# Mutating a helical minibinder against a Mor transcription activator domain

The target, a Mor transcription activator domain-containing protein, offers a largely helical site where arginines and a lysine stand among leucines and small polar groups. A binder has to cover the nonpolar surface without stripping water from charges that it leaves unpaired. Structures and binding outcomes here all come from computational prediction, and none is measured experimentally.

Target sequence: MSYKKATHVLPHDLLLKVQEYIDGEFLYIPRISDNKKSWGETTSTRQELQDRNHRIYNDYLAGKGMDSLAEKYFLSLKSIQRIIRQLKKEYN

Starting minibinder, 91 residues: PSVEEGLEEIKDLLSLMRTLFDFFGPKGLDADDLEFFLSQEGMSPEDFFDDLEFAIRVFSRLVERYGYERARVYLEAFKRLRDLAEEIMSR

A model of the two together, with the target as the first chain:
């Protein structure tokens, strides 16, 4: 996978300020046009987690067994059960 | 808990931890991210804290009594996550 290095993109002083918040990790920086089009729609790690959970729930509603879901999503059976229980409360 | 129940709790905790780090990364993870993650997993910070305390006791014994130095990496992660869970609980 190809990523841009912050040291090649950002002025050094700005990089040091960024490192006060995040250091040694991957940071998604949205494109300006994506921000304008997605001001009401934000792509984030949190939304990715919610999307995964919705996919799990939709698979459950389609009849997939919980053991199959645990294998497909690389989660424990307990995690699958908790996620499904949580989402059932939200839709009821 | 029985030995079997304790092992299943540790397996679940390791699975939660793997998912947490996959989405939020191990470095820079804060209490707000952990709180959000736990809410999406249907897991209370208190239950998570309790699971971590149990895992810390087990893994400390693996290192100290049985010399399994590889368990020390997990122990360090558990202790950090316990501190974050305690921060959430104190709010």
């Amino acid at each position: 996978m190809s990523y841009k290095k912050a040291t090649h993109v950002l002025p050094h002083d700005l990089l040091l300020k960024v490192q006060e918040y995040i250091d040694g990790e991957f940071l998604y920086i949205p494109r300006i046009s994506d921000n304008k089009k997605s001001w009401g729609e934000t792509t984030s790690t949190r939304q990715e987690l919610q999307d995964r959970n919705h996919r799990i729930y939709n698979d459950y509603l389609a009849g997939k067994g919980m053991d199959s879901l645990a294998e497909k999503y690389f989660l424990s059976l307990k995690s699958i059960q908790r996620i499904i229980r949580q989402l059932k409360k939200e839709y009821n | 808990p029985s030995v079997e129940e304790g092992l299943e709790e540790i397996k679940d905790l390791l699975s939660l931890m793997r998912t947490l780090f996959d989405f939020f990364g191990p470095k820079g993870l804060d209490a707000d991210d952990l709180e959000f993650f736990l809410s999406q997993e249907g897991m209370s910070p208190e239950d998570f804290f309790d699971d971590l305390e149990f895992a810390i006791r087990v893994f400390s014994r693996l290192v100290e009594r049985y010399g399994y130095e590889r368990a020390r990496v997990y122990l360090e992660a558990f202790k950090r996550l316990r501190d974050l869970a305690e921060e959430i609980m104190s709010r």

On binder helix 1, Asp12 forms a salt bridge with target Arg82, while Ser15 and Arg18 hydrogen-bond to the target backbone at Ser76 and Phe74. Binder Phe23 and Phe24 join Phe36 and Gln40 of helix 2 around target Leu49. Also on helix 2, Asp33 and Glu41 pair with target Arg46 and Arg52, respectively. This sequence is the first working design, and each variant is compared with the working design from which it is made.

## 1. Thr19 to Ile, Asp33 to Leu

Mutating binder Thr19 to Ile and Asp33 to Leu makes predicted affinity fall sharply. Thr19, on helix 1, only grazes target Arg52 and Leu75, whereas Asp33 pairs with target Arg46. Leucine cannot keep that salt bridge, a plausible cost, but the variant cannot be placed reliably on the target and neither mutation is isolated.

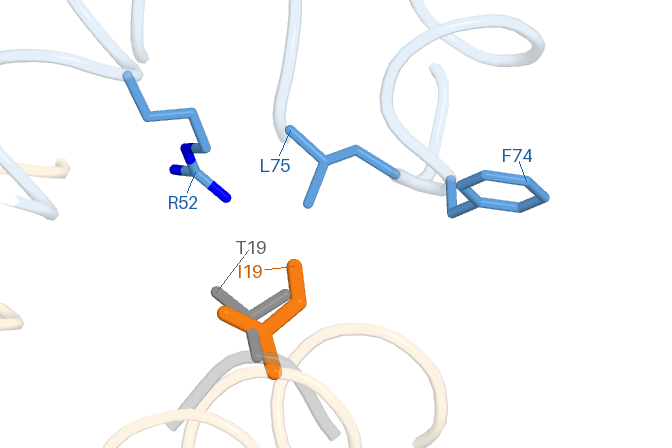
Binder Thr19 to Ile beside target Arg52, Phe74 and Leu75, with the old side chain gray, the new one orange and target residues blue. Only one of the repeated predictions is pictured each time, with dashes for its possible hydrogen bonds; the discussion ignores those that don't recur across predictions.

## 2. Thr19 to Asp, Phe23 to Thr, Lys27 to Pro

The variant with Thr19 to Asp, Phe23 to Thr and Lys27 to Pro scores far below the working design. Binder Phe23 normally lies against target Glu48, Leu49 and Arg52, and the loop residue Lys27 has no lasting contact. The mutations add an acid, remove a ring and restrict the loop backbone all at once. Without a dependable modelled complex, their effects cannot be separated.

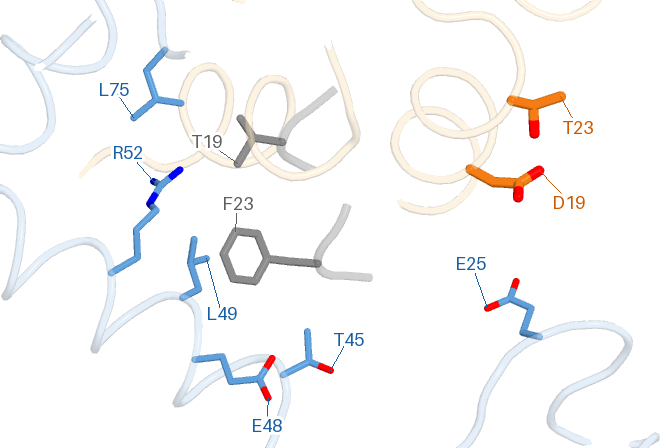
Binder Phe23 to Thr and Thr19 to Asp, with target Thr45, Glu48, Leu49, Arg52 and Leu75.

## 3. Phe36 to Met, Gln40 to Asn

Together, Phe36 to Met and Gln40 to Asn are predicted to diminish binding greatly. Both original residues rest on target Leu49 and Gln50 from helix 2, and Phe36 also covers target Arg46. A flexible methionine and a shorter amide may fill this space poorly, although their contacts remain uncertain.

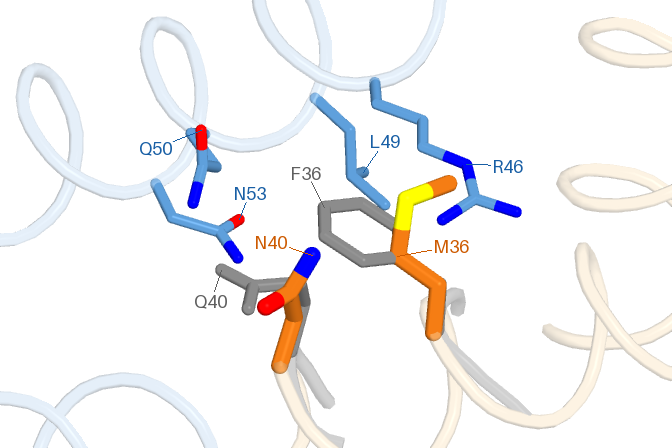
Binder Gln40 to Asn and Phe36 to Met, with target Arg46, Leu49, Gln50 and Asn53.

## 4. Ser15 to Leu, Glu41 to Val

With Ser15 to Leu and Glu41 to Val, the binder is predicted to bind much worse, and no trustworthy arrangement emerges. In the working design, Ser15 hydrogen-bonds to the backbone of target Ser76, and Glu41 pairs with target Arg52. Hydrocarbon side chains can do neither, so either loss could contribute.

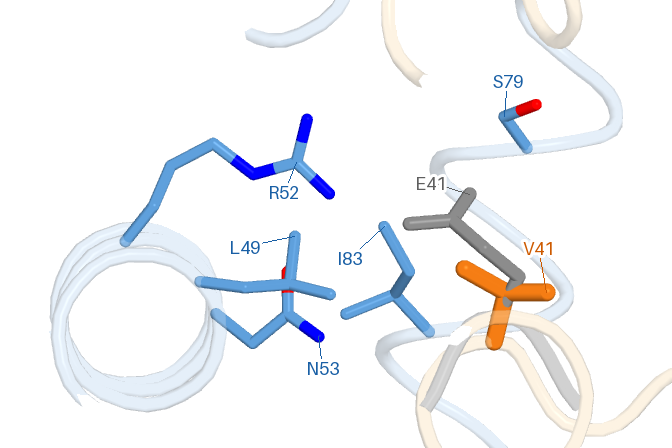
Binder Glu41 to Val among target Leu49, Arg52, Asn53, Ser79 and Ile83.

## 5. Glu9 to Ser, Asp12 to Glu, Met43 to Val

Predicted affinity falls steeply on mutating Glu9 to Ser, Asp12 to Glu and Met43 to Val. Binder Glu9 only brushes target Lys78, but Asp12 hydrogen-bonds to target Ser76 and Ser79 and pairs with Arg82, against which binder Met43 also leans. Glutamate keeps the charge, yet its extra methylene may put the carboxylate out of register. The shorter valine could matter too, and the complex is too uncertain to decide.

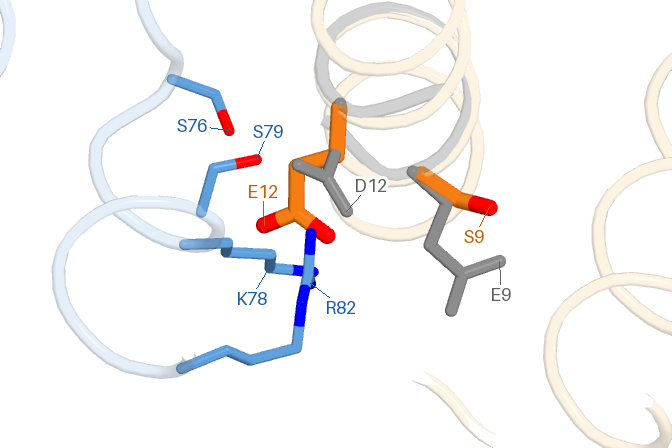
Binder Asp12 to Glu and Glu9 to Ser, with target Ser76, Lys78, Ser79 and Arg82.

## 6. Pro26 to Tyr, Asp32 to Asn

Pro26 to Tyr with Asp32 to Asn scores far below the working design. Binder Pro26 sits in a loop without a regular target partner, and Asp32 meets target Arg46 through a backbone hydrogen bond that asparagine could in principle keep. These contacts do not explain the result, and the variant has no reliable placement. Loop rigidity or negative charge may be involved.

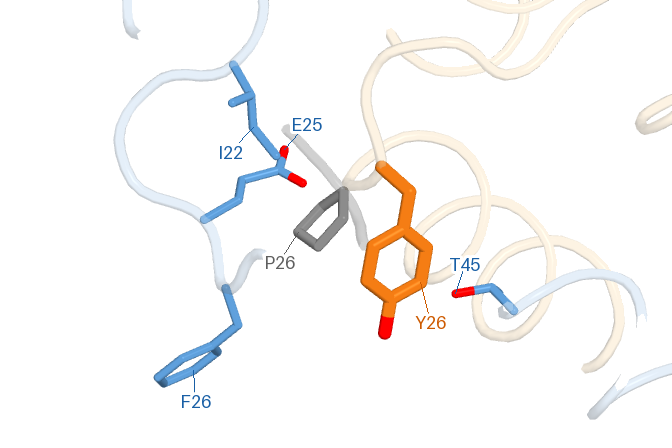
Binder Pro26 to Tyr, with target Ile22, Glu25, Phe26 and Thr45.

## 7. Thr19 to Tyr, Gly42 to Asp

Changing Thr19 to Tyr and Gly42 to Asp is predicted to diminish binding severely, leaving the complex poorly defined. Both original contacts are faint, Thr19 with target Arg52 and Leu75, and Gly42 with target Arg82 and Gln86. Tyrosine may crowd the interface, or the binder loop may need glycine's backbone freedom. The starting sequence is still the working design.

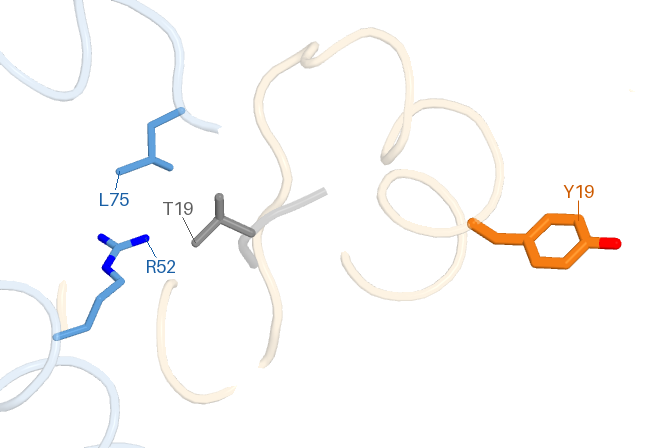
Binder Thr19 to Tyr beside target Arg52 and Leu75.

## 8. Thr19 to Asp

On its own, Thr19 to Asp is predicted to boost binding. Where threonine hardly reaches the target, aspartate forms a salt bridge with target Arg52 and settles against Leu75. The binder shifts, and the hydrogen bond to target Ser79 passes from binder Asp12 to Glu41.

The gain belongs to this mutation, most likely because a short acid complements the nearby arginine. It also suggests that the loss in variant 2 involves the accompanying mutations. Asp19 enters the working design.

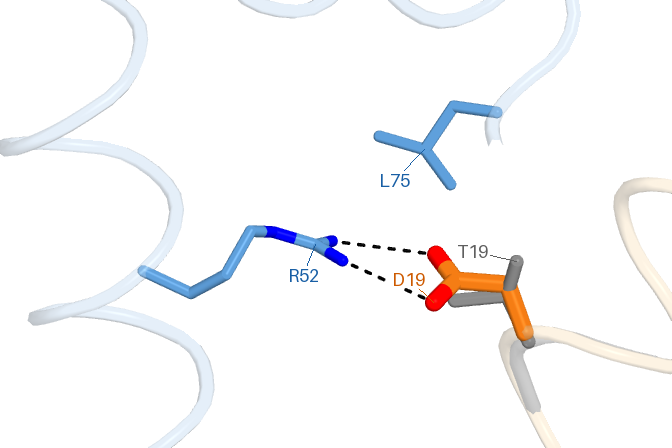
Binder Thr19 to Asp beside target Arg52 and Leu75.

## 9. Gly42 to Ser, Val73 to Glu

The variant carrying Gly42 to Ser and Val73 to Glu is predicted to bind far worse, with no well-defined position on the target. Binder Gly42 skims target Arg82, Arg85 and Gln86, while Val73, on helix 4, makes no consistent contact. As in variant 7, the loop may prefer glycine, but a new charge on helix 4 could also disturb the binder's fold.

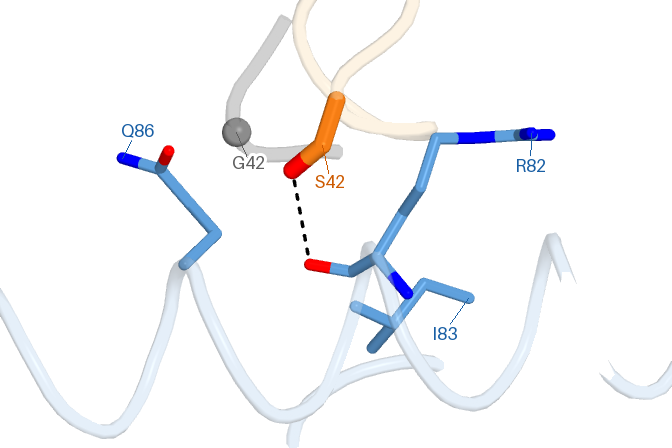
Binder Gly42 to Ser near target Arg82, Ile83 and Gln86.

## 10. Asp19 to Val, Glu41 to Arg, Arg70 to Met

After Asp19 to Val, Glu41 to Arg and Arg70 to Met, predicted affinity falls heavily. Binder Asp19 pairs with target Arg52, and Glu41 with both Arg52 and Arg82; binder Arg70 has no regular target partner. The new contacts cannot be read reliably, but removing one acid and reversing the other's charge probably replaces attraction with repulsion.

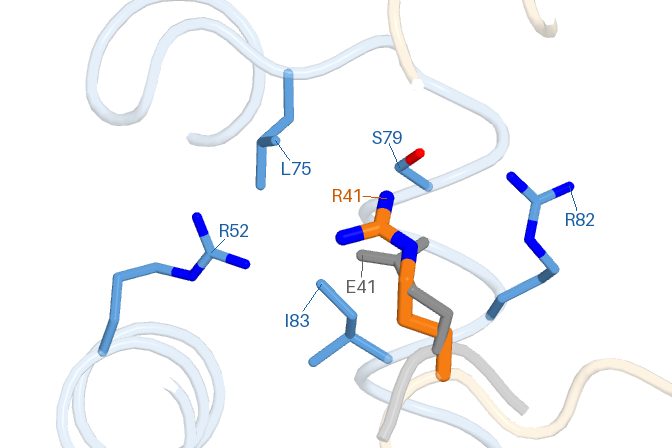
Binder Glu41 to Arg among target Arg52, Leu75, Ser79, Arg82 and Ile83.

## 11. Phe24 to Ile

The single mutation Phe24 to Ile scores below the working design. Phenylalanine spreads across target Thr45, Arg46 and Leu49, whereas isoleucine merely grazes Thr45. The binder moves, and its Phe23 leaves target Glu48. New contacts from binder Leu7, Val58 and Tyr74 to target Val18, Leu15 and Phe26 do not make up the difference. The broad ring appears to suit this patch better than a branched chain, and Phe24 stays.

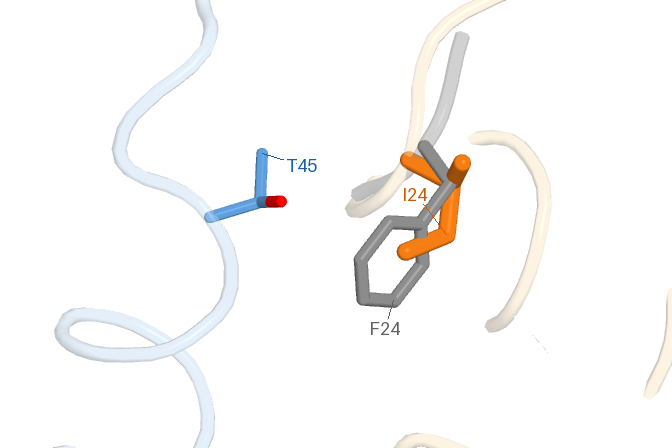
Binder Phe24 to Ile beside target Thr45.

## 12. Phe23 to Thr, Pro26 to Glu, Arg61 to Met

With Phe23 to Thr, Pro26 to Glu and Arg61 to Met, predicted affinity rises. Binder Phe23 covers target Thr45, Glu48, Leu49 and Arg52, of which threonine keeps only Leu49. Glu26 lightly brushes target Asp34 and Asn35, and position 61, on helix 3, has no lasting contact before or after.

As the binder shifts, its Glu41 nestles against target Ser79 and Arg82 but gives up the salt bridge to Arg52. Binder Phe24 loses target Leu49, and Gln40 loses its backbone hydrogen bond to target Asn53. The smaller threonine may permit a better overall seating, though no mutation can be credited alone. All three carry forward. Since Asp19 and Thr23 are tolerated together here, Lys27 to Pro becomes the leading suspect in variant 2.

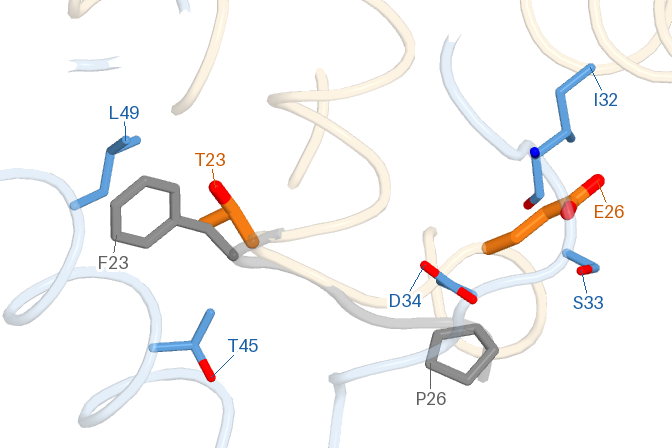
Binder Phe23 to Thr and Pro26 to Glu, with target Ile32, Ser33, Asp34, Thr45 and Leu49.

## 13. Val3 to Thr, Tyr68 to Asn

Val3 to Thr combined with Tyr68 to Asn scores above the working design. Neither position, one early in helix 1 and the other in a loop, holds a contact with the target before or after. The binder shifts again, but direct contacts do not explain the gain; an indirect effect through its own structure is possible. Both mutations are kept.

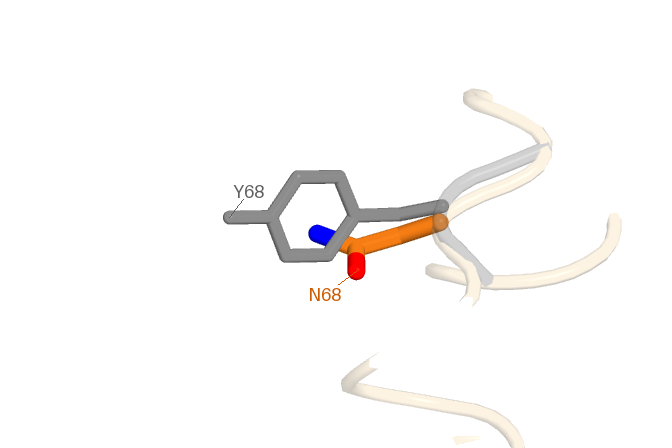
Binder Tyr68 to Asn, with no target residue near enough to be drawn.

## 14. Asp22 to Ile, Lys27 to Ser

Mutating Asp22 to Ile and Lys27 to Ser is predicted to diminish binding greatly. Position 22, on helix 1, has no persistent contact in either form. Binder Lys27 now skims target Asp34 and Asn35, while serine reaches only Asn35. Farther away, binder Glu41 loses its close fit against target Arg82 and Ile83, so peripheral changes may be unsettling the main interface.

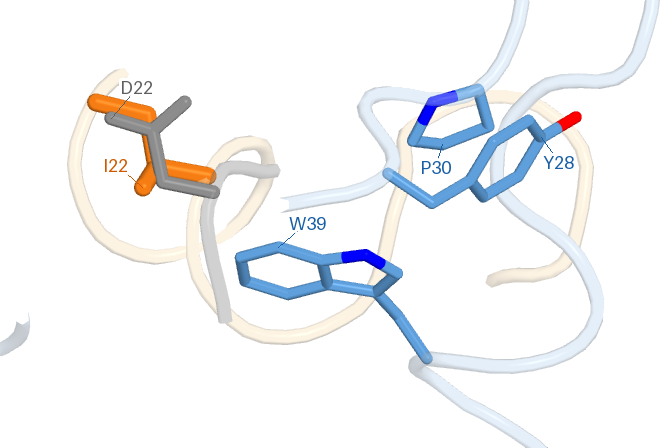
Binder Asp22 to Ile, with target Tyr28, Pro30 and Trp39.

## 15. Asp22 to Phe, Glu26 to Leu

The pair Asp22 to Phe and Glu26 to Leu gives a variant predicted to bind much worse. Neither position engages the target consistently in the working design or the variant, yet the binder moves and its Glu41 no longer rests against target Arg82. As in variant 14, a hydrophobic residue replaces an acid without finding a partner. Weaker long-range attraction to the basic site is one possible cause.

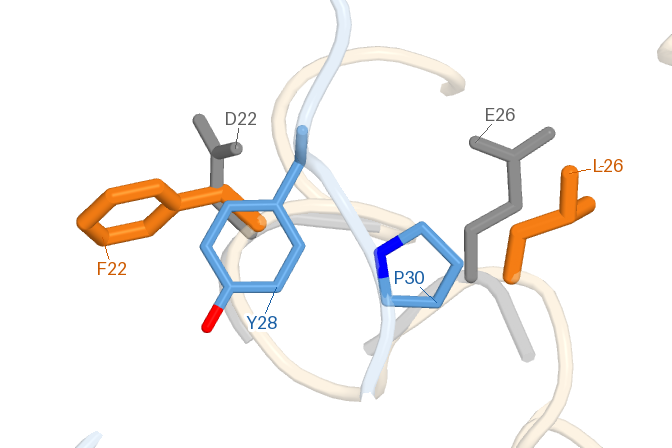
Binder Asp22 to Phe and Glu26 to Leu, with target Tyr28 and Pro30.

## 16. Ser39 to Glu, Gln40 to Phe

On mutating Ser39 to Glu and Gln40 to Phe, predicted affinity falls sharply. On helix 2, Ser39 just reaches target Gln86, and Gln40 lies against target Leu49. The variant yields no reliable complex. Phenylalanine could suit a leucine neighbour chemically but may have the wrong shape here. Together with variant 3, this hints at a preference for glutamine, although both variants carry a second mutation.

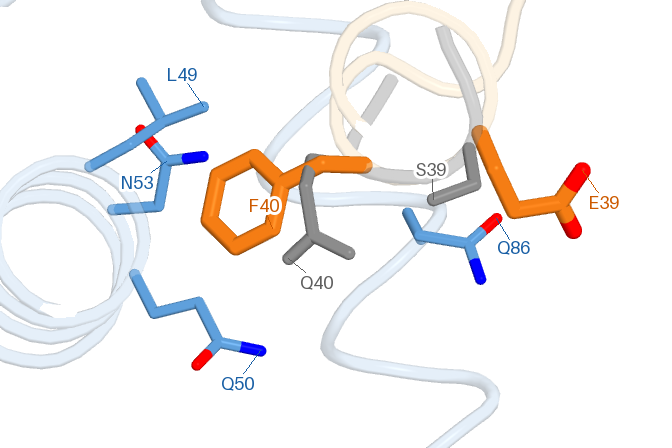
Binder Gln40 to Phe and Ser39 to Glu, with target Leu49, Gln50, Asn53 and Gln86.

## The resulting design

Variant 13 is the best overall and is predicted to bind far better than the start. It carries Val3 to Thr, Thr19 to Asp, Phe23 to Thr, Pro26 to Glu, Arg61 to Met and Tyr68 to Asn, and its interface is modelled with confidence.

Final sequence: PSTEEGLEEIKDLLSLMRDLFDTFGEKGLDADDLEFFLSQEGMSPEDFFDDLEFAIRVFSMLVERYGNERARVYLEAFKRLRDLAEEIMSR

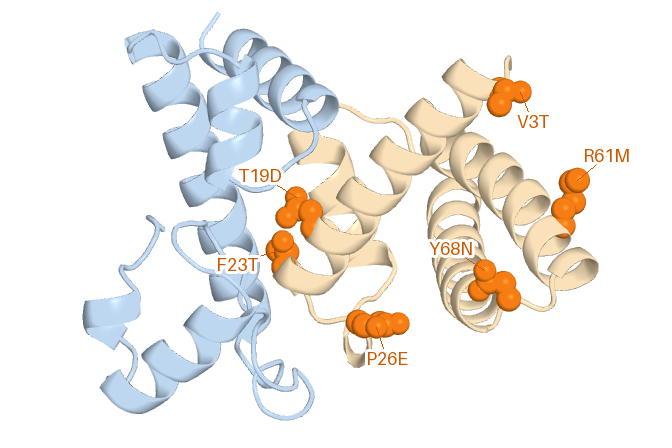
The whole final complex, with the target pale blue, the binder pale orange and side chains that differ from the start as orange spheres.

## What this target wants from a binder

The predictions favor acids facing the target's arginines: binder Asp19 at Arg52, Asp33 at Arg46, and Asp12 and Glu41 at Arg82. Only Asp19 has its benefit isolated. Hydrogen bonds complete this polar network, from binder Asp12 and Glu41 to target Ser76 and Ser79, and from binder Ser15 and Arg18 to the target backbone.

Around target Arg46 and Leu49, they favor aromatic rings at binder positions 24 and 36, both of which touch these residues in the final model. Binder Thr23 and Gln40 also meet target Leu49, so position 23 need not be aromatic, and binder Met43 lies against target Arg82.

The predictions argue against replacing the interface acids with hydrophobic or basic residues, and against trading the Phe24 ring for isoleucine. More tentatively, since these mutations come in groups, they favor keeping binder Asp12 short, Gly42 as glycine and position 22 acidic, and avoiding proline at position 27.